The target is the protein component of ribonuclease P from a Myxococcales bacterium, part of the enzyme that trims the 5′ ends of precursor tRNAs.

Target sequence: MTETFPKAHRLRFRRQFLRVQRRGRRFDGQHMFLFVARDRAKGRRFGFTVSKKVGKAVTRNQVRRRLREVVRMHRSLFPMGFHYVIVARPKAAKTTFQLLKQDLLQIAQRVSS

The binder is a nanobody, numbered sequentially along its chain rather than by an antibody scheme.

Starting sequence: DVQLQESGGGSVQAGGSLTLSCTASGLTSNNNDMGWYRQAPGKERELIATISSDDTIYYKDSVQGRFIITRDNTGDNTKSTVTLQMNRLKPEDTAVYYCNTYDYSRSKETWGQGTRVTVSS

Backbone model:
Amino acid sequence: MTETFPKAHRLRFRRQFLRVQRRGRRFDGQHMFLFVARDRAKGRRFGFTVSKKVGKAVTRNQVRRRLREVVRMHRSLFPMGFHYVIVARPKAAKTTFQLLKQDLLQIAQRVSS
Amino acid sequence: DVQLQESGGGSVQAGGSLTLSCTASGLTSNNNDMGWYRQAPGKERELIATISSDDTIYYKDSVQGRFIITRDNTGDNTKSTVTLQMNRLKPEDTAVYYCNTYDYSRSKETWGQGTRVTVSS
């Protein structure tokens, strides 16, 4: 069972996260923010940030896993040529998978348009 | 694997009521979120109601106040049943209704086969 991204599809370093969050465009959802920054390579890479504001470690890990799963299942909806950072809002701790998915996919559509 | 069985669809006149049922089987725990989607002819499937593993409920605005989602996990930890009570039905509620579950234990989303609801004026 593959529950995580391949390393090639992930942002791996703090500097990459900070660049995207500081220089990227921000899109707001009910449960998360999406930051999008252009990358010169033709890939697309994702980072996930879940701060202590979301809850305890167990809760944060669950939220992070849910967001990764939505992106893994629907990666093709995110335009190529960008780095993405998904930042969970506290509200993400008390929602359903279906709502989290709807919210993130609606944001992804806004990036494409 | 998790399997979903919907029932309770059918035809009803506007203003009537129907109750849909969805049973998820093959579960390893009660840690799952369940929801109802619907798809009208020629339209995209839409999320209309969800209930979380800890019974947090969401309704889409168009069904709020008319539809009631409930969950019953009694008796068998390998099963979970969700009911959608649909009241004051309108012709625009005509659609195929799909049950959906996300099983956190297996990180897997599963869809039902759908049950048809027809509301005549």

The site centres on target residues T96, F97, Q98, L99, K101 and Q102, which run from a loop into a helix, with R66, E69 and M73 on a neighbouring helical stretch. All three of the nanobody's CDR loops meet this surface, as do its framework residues Y37 and L47. Every structure here is a model, and every gain, loss or preservation of binding is computed rather than measured. Each variant is made from, and compared with, the best design so far, called the working design.

## Variant 1: G35Y

G35, in CDR1, only grazes target Q98. Replacing it with tyrosine causes a large decrease in predicted affinity, and no reliable binding pose emerges. Glycine has no side chain, so a bulky ring here probably crowds the space that target Q98 occupies.

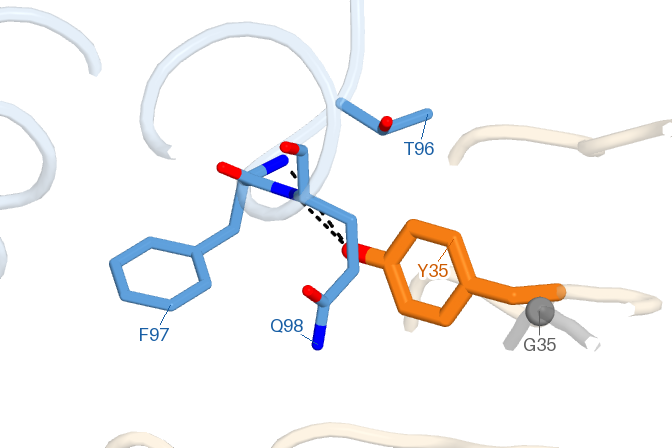
G35Y near target T96, F97 and Q98, with the old residue in gray, the new one in orange and target residues in blue. Each close-up shows one of several predicted models, with close polar atoms joined by dashes; only those that persist from model to model count as bonds in the text.

## Variant 2: Y58W and S105R

Y58, in CDR2, rests against target L99, while S105, in CDR3, makes no lasting contact with the target. Predicted affinity increases, and this variant becomes the working design.

W58 still lies against target L99, R105 also finds no steady partner, and binder T50 loses its hydrogen bond to target T96. The broader indole ring may cover the leucine better, but the gain cannot be assigned to either mutation alone.

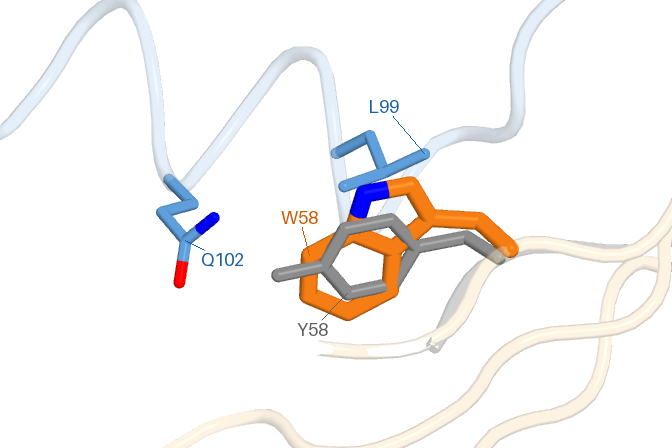
Y58W beside target L99 and Q102.

## Variant 3: T50N

T50, in CDR2, sits against target T96. With asparagine in its place, the modelled interaction gets much weaker and the nanobody has no convincing placement. Both residues are polar, so the compact, branched shape of threonine may matter more than polarity.

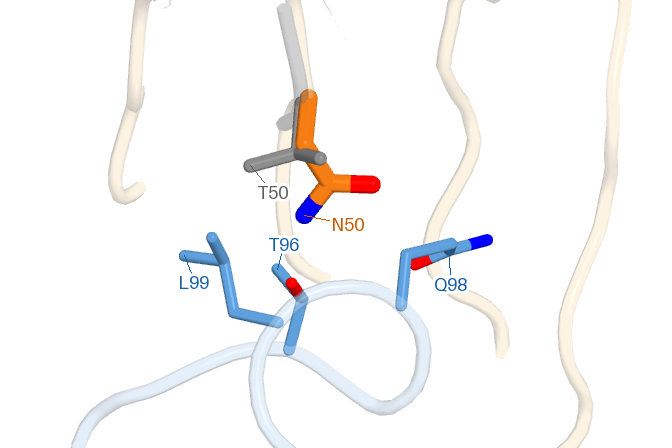
T50N, laid onto the working design's pose, with target T96, Q98 and L99.

## Variant 4: N100L

N100, in CDR3, forms a hydrogen bond with target Q98. The mutation is predicted to be severely damaging. L100 touches that glutamine but cannot hydrogen-bond through its side chain, and the backbone hydrogen bond from binder D33 to the same residue also disappears. Leucine is close to asparagine in size, which suggests that the missing polar partners are the problem.

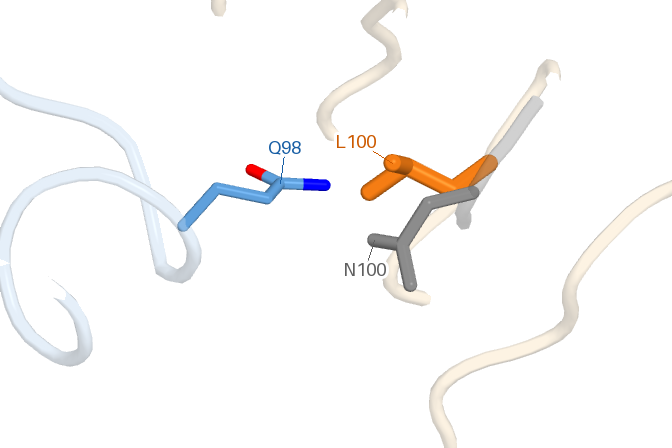
N100L next to target Q98.

## Variant 5: D33E

D33, in CDR1, contacts target T96, hydrogen-bonds to the backbone of target F97, and uses its own backbone to bond with target Q98. Lengthening it to glutamate is expected to reduce affinity sharply, leaving no dependable pose. The charge is unchanged, so the extra methylene probably carries the carboxylate beyond the spot where it can meet the target backbone.

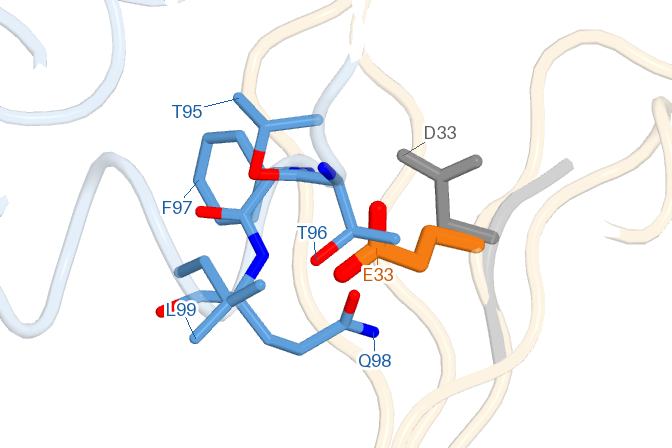
D33E, overlaid on the working design's pose, with target residues T95 to L99.

## Variant 6: Y102G

Binder Y102, in CDR3, lies against target F97. Predicted affinity falls steeply when it becomes glycine, and the complex cannot be modelled with confidence. The mutation removes an aromatic partner for the phenylalanine and may also make the loop too flexible.

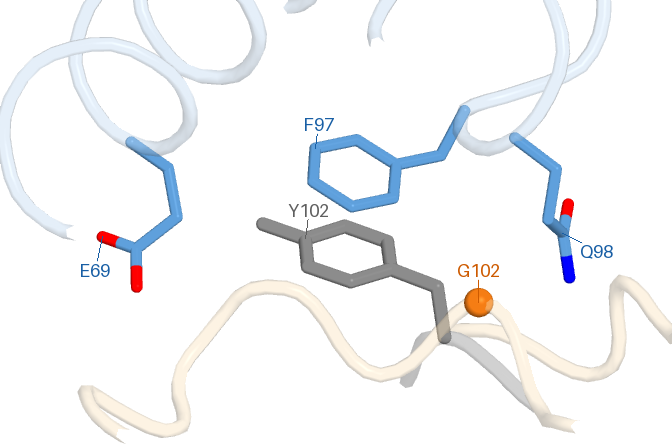
Y102G near target E69, F97 and Q98.

## Variant 7: G35P and N100H

Both positions face target Q98, which G35 brushes and N100 holds by a hydrogen bond. The pair is predicted to be tolerated, with about the same affinity, and the working design is retained.

The nanobody, however, adopts a different pose, with P35 against target S76 and H100 against target M80. The result therefore does not show that either residue fits the original site.

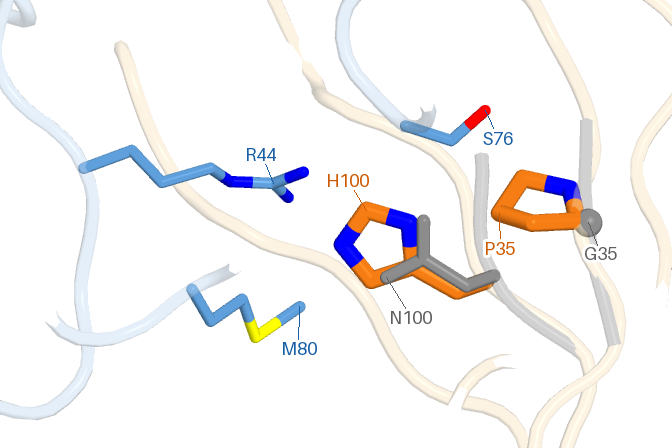
G35P and N100H with target R44, S76 and M80, the old binder laid onto the new pose.

## Variant 8: S52M

S52, in CDR2, makes only marginal contact with target T96. Methionine here makes the modelled interaction weaker. Yet M52 reaches target K94, T95 and T96, and binder T50 regains its hydrogen bond to target T96. These added contacts do not explain the loss, though confining a long, flexible side chain against a polar surface may cost more than it returns.

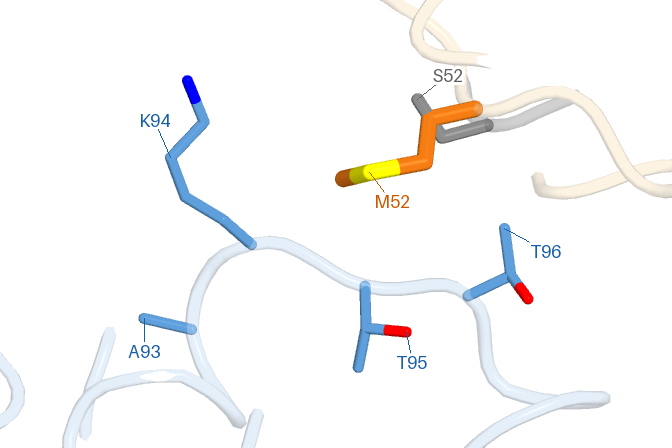
S52M alongside target A93, K94, T95 and T96.

## Variant 9: M34R

M34, in CDR1, scarcely reaches target Q98. Arginine leaves predicted affinity essentially unchanged and is not carried forward. R34 has just as little contact with that glutamine, suggesting that this side chain plays little direct part in recognition.

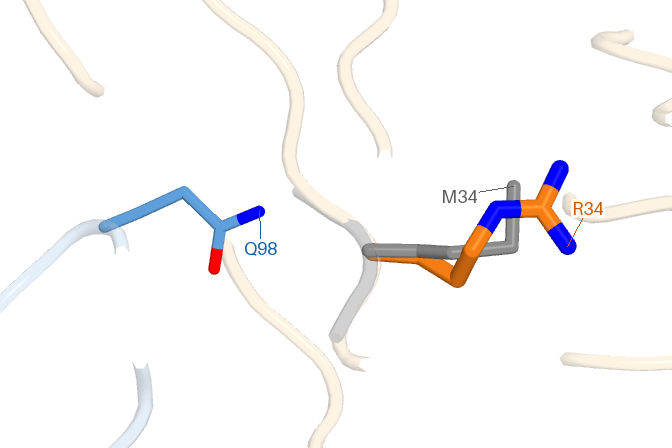
M34R with target Q98.

## Variant 10: T50M and N100G

T50 rests on target T96, and N100 hydrogen-bonds to target Q98. Together the mutations are expected to reduce affinity greatly, and no credible pose is found. Methionine may be too long for its space, while glycine gives up the bonding amide. Either or both could be responsible.

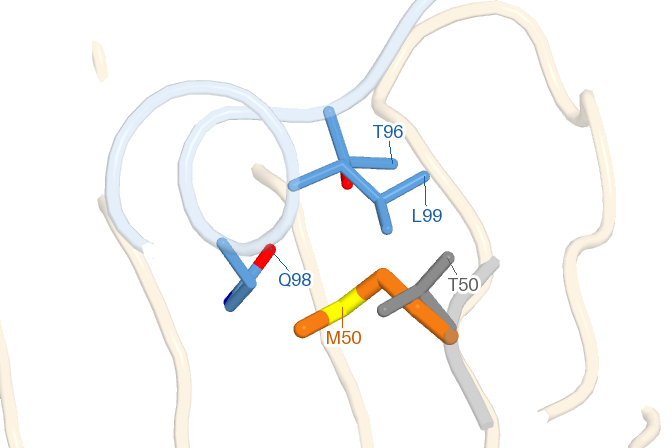
T50M, superimposed on the working design's pose, with target T96, Q98 and L99.

## Variant 11: T50L and Y102L

Leucine replaces both T50, which meets target T96, and Y102, which meets target F97. The modelled interaction becomes far weaker, with no well-defined arrangement of the two proteins. Hydrophobic character alone seems insufficient for at least one of these contacts, although the two effects cannot be separated.

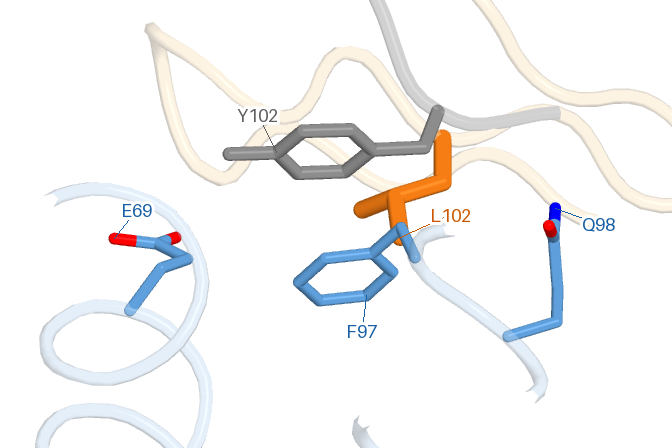
Y102L, laid onto the working design's pose, with target E69, F97 and Q98.

## Variant 12: Y102S

The ring of binder Y102, which lies on target F97, is exchanged for the small side chain of serine. Predicted affinity decreases, though less than with glycine. S102 still touches target F97, and binder E109 gains a packing contact with target K101. A small side chain apparently preserves the pose but offers the phenylalanine less surface than tyrosine does.

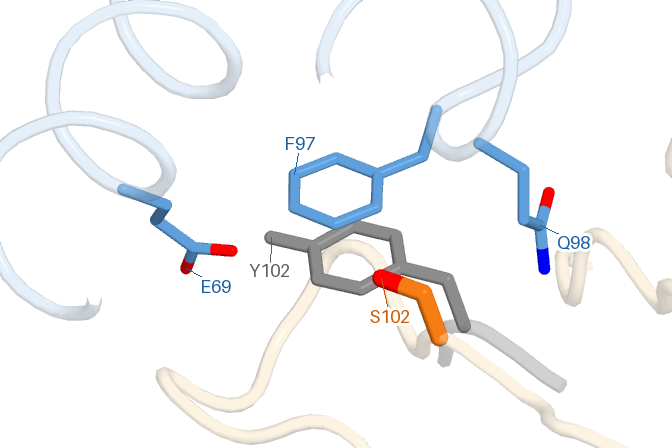
Y102S beside target E69, F97 and Q98.

## Variant 13: W58F

W58 covers target L99. Substituting phenylalanine is predicted to be highly damaging, and the placement of the nanobody becomes uncertain. Aromaticity is apparently not enough. Tryptophan and the original tyrosine are both larger and both carry a polar group, but the contacts do not reveal which feature matters.

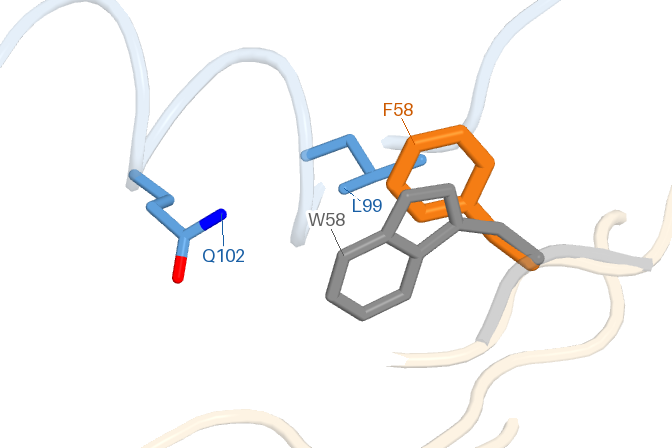
W58F, overlaid on the working design's pose, with target L99 and Q102.

## Variant 14: G35V and S52L

G35 and S52 are small residues in glancing contact with target Q98 and T96, respectively. Enlarging both brings a large drop in predicted affinity and leaves no trustworthy pose. Crowding is a plausible cause, in line with G35Y and S52M, but the share of each mutation is unknown.

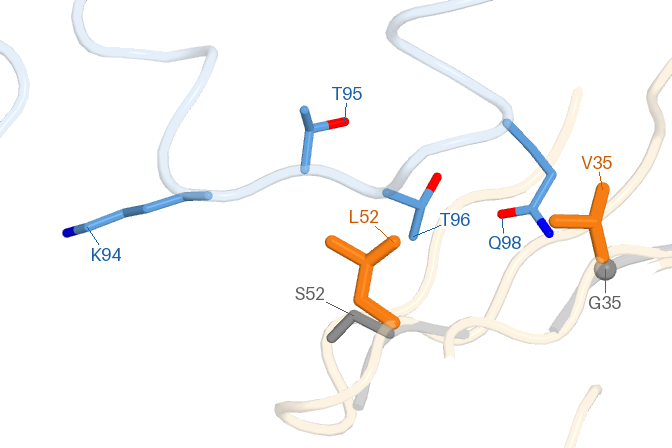
G35V and S52L, superimposed on the working design's pose, with target K94, T95, T96 and Q98.

## Variant 15: W58M

Methionine takes the place of the indole that rests on target L99. Affinity is expected to decrease greatly, and the model settles on no reliable complex. Although methionine often pairs well with leucine, its narrow, flexible chain probably cannot stand in for a broad, rigid ring.

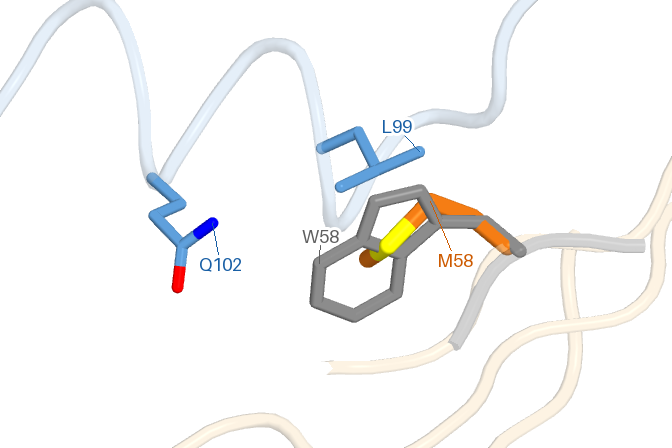
W58M, laid onto the working design's pose, with target L99 and Q102.

## Variant 16: Y104R

Y104, in CDR3, lies against target R66 and hydrogen-bonds to it. The change to arginine is predicted to be advantageous, and this variant becomes the working design.

R104 contacts target Q62, bonds to it through a backbone hydrogen bond, and also hydrogen-bonds to the backbone of target T95. It sits near the like charge of target R66, which would ordinarily be unfavorable. The new bonds may outweigh that repulsion. Binder D33 may also soften it, since in this design it forms a salt bridge with target R66.

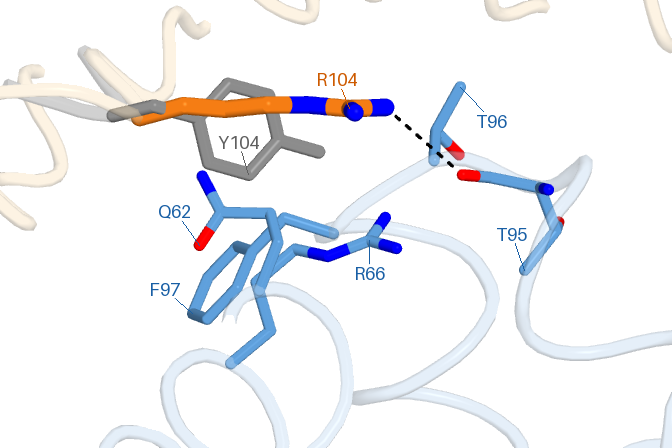
Y104R among target Q62, R66, T95, T96 and F97.

## Variant 17: S107M

S107, in CDR3, lightly brushes target R65 and E69. With methionine, the modelled interaction weakens. M107 settles against target R65, but binder R104 no longer packs against target Q62. The larger side chain may shift the loop, trading a useful contact for a poorer one on a charged surface.

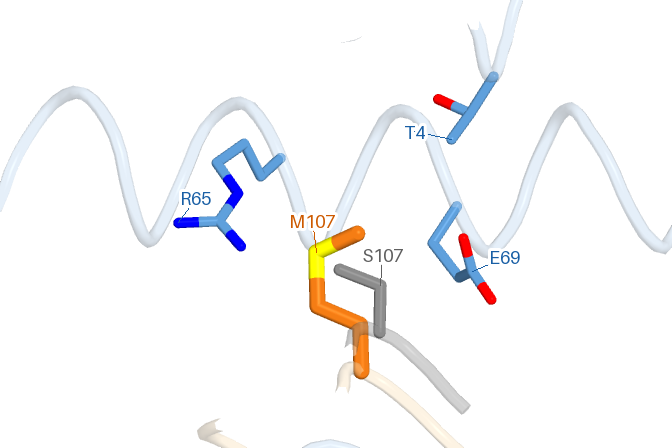
S107M near target T4, R65 and E69.

## Variant 18: T50E

T50, still resting on target T96, is changed to glutamate. Predicted affinity decreases drastically, and no clear pose remains. A charge may be hard to accommodate here, but the neutral replacements also fare badly, alone or in pairs. A space that fits threonine and little more is the simpler inference.

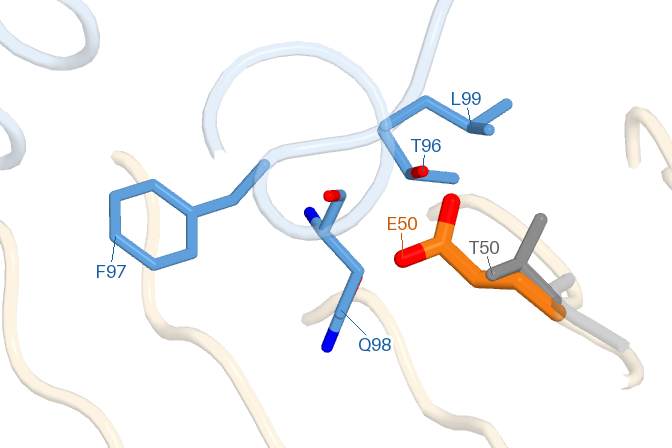
T50E, overlaid on the working design's pose, with target T96, F97, Q98 and L99.

## Variant 19: D33S

D33 now combines a salt bridge to target R66 with its contact on target T96 and its hydrogen bonds to target F97 and Q98. Serine is predicted to be very damaging, and the nanobody loses its defined placement. Serine lacks the charge and glutamate has extra length, so the position seems to need a carboxylate at just the reach of aspartate.

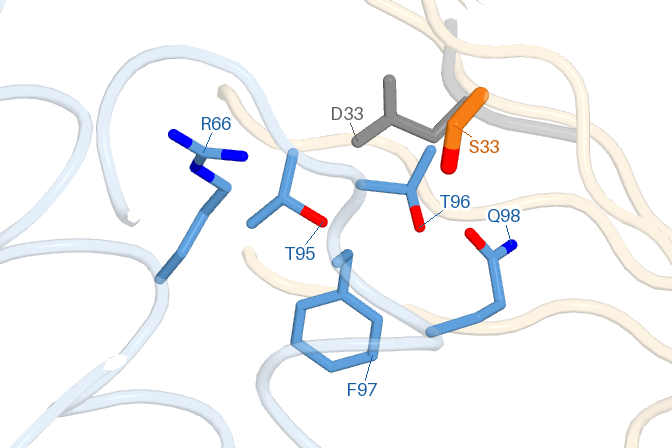
D33S, superimposed on the working design's pose, with target R66 and T95 to Q98.

## The final design

The best design overall is variant 16, which carries Y58W, Y104R and S105R. Its predicted affinity is far higher than that of the starting nanobody, although the modelled interface is only moderately certain.

Final sequence: DVQLQESGGGSVQAGGSLTLSCTASGLTSNNNDMGWYRQAPGKERELIATISSDDTIWYKDSVQGRFIITRDNTGDNTKSTVTLQMNRLKPEDTAVYYCNTYDRRRSKETWGQGTRVTVSS

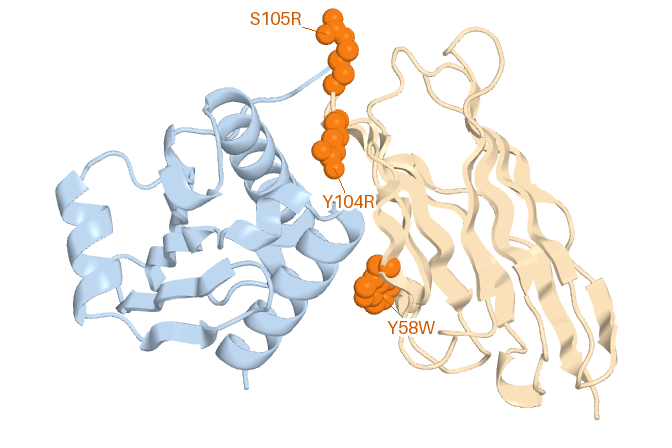
The final complex, with the target in pale blue, the binder in pale orange and the side chains that differ from the start as orange spheres.

## What the target wants from a binder

The predictions favor a close fit around target residues T96 to L99. On the binder, they call for aspartate at 33 to meet the backbone of target F97 and the charge of target R66, and for asparagine at 100 to hydrogen-bond with target Q98. Glycine at 35 and threonine at 50 appear to suit tight spaces. Large rings are preferred at the hydrophobic contacts, with tryptophan at 58 on target L99 and tyrosine at 102 on target F97. At 104, arginine is favored over tyrosine and reaches target Q62 and T95.

Binder Y37 and L47 add contacts around target Q98, and binder E109 forms a salt bridge with target K101, but these positions are untested. The separate contribution of binder R105 is unknown.

The predictions argue against adding bulk at binder positions 35, 50, 52 and 107, shrinking the rings at 58 and 102, and removing or displacing the polar groups at 33 and 100. Even conservative substitutions can be costly in these models, and extra contact is no guarantee of higher predicted affinity.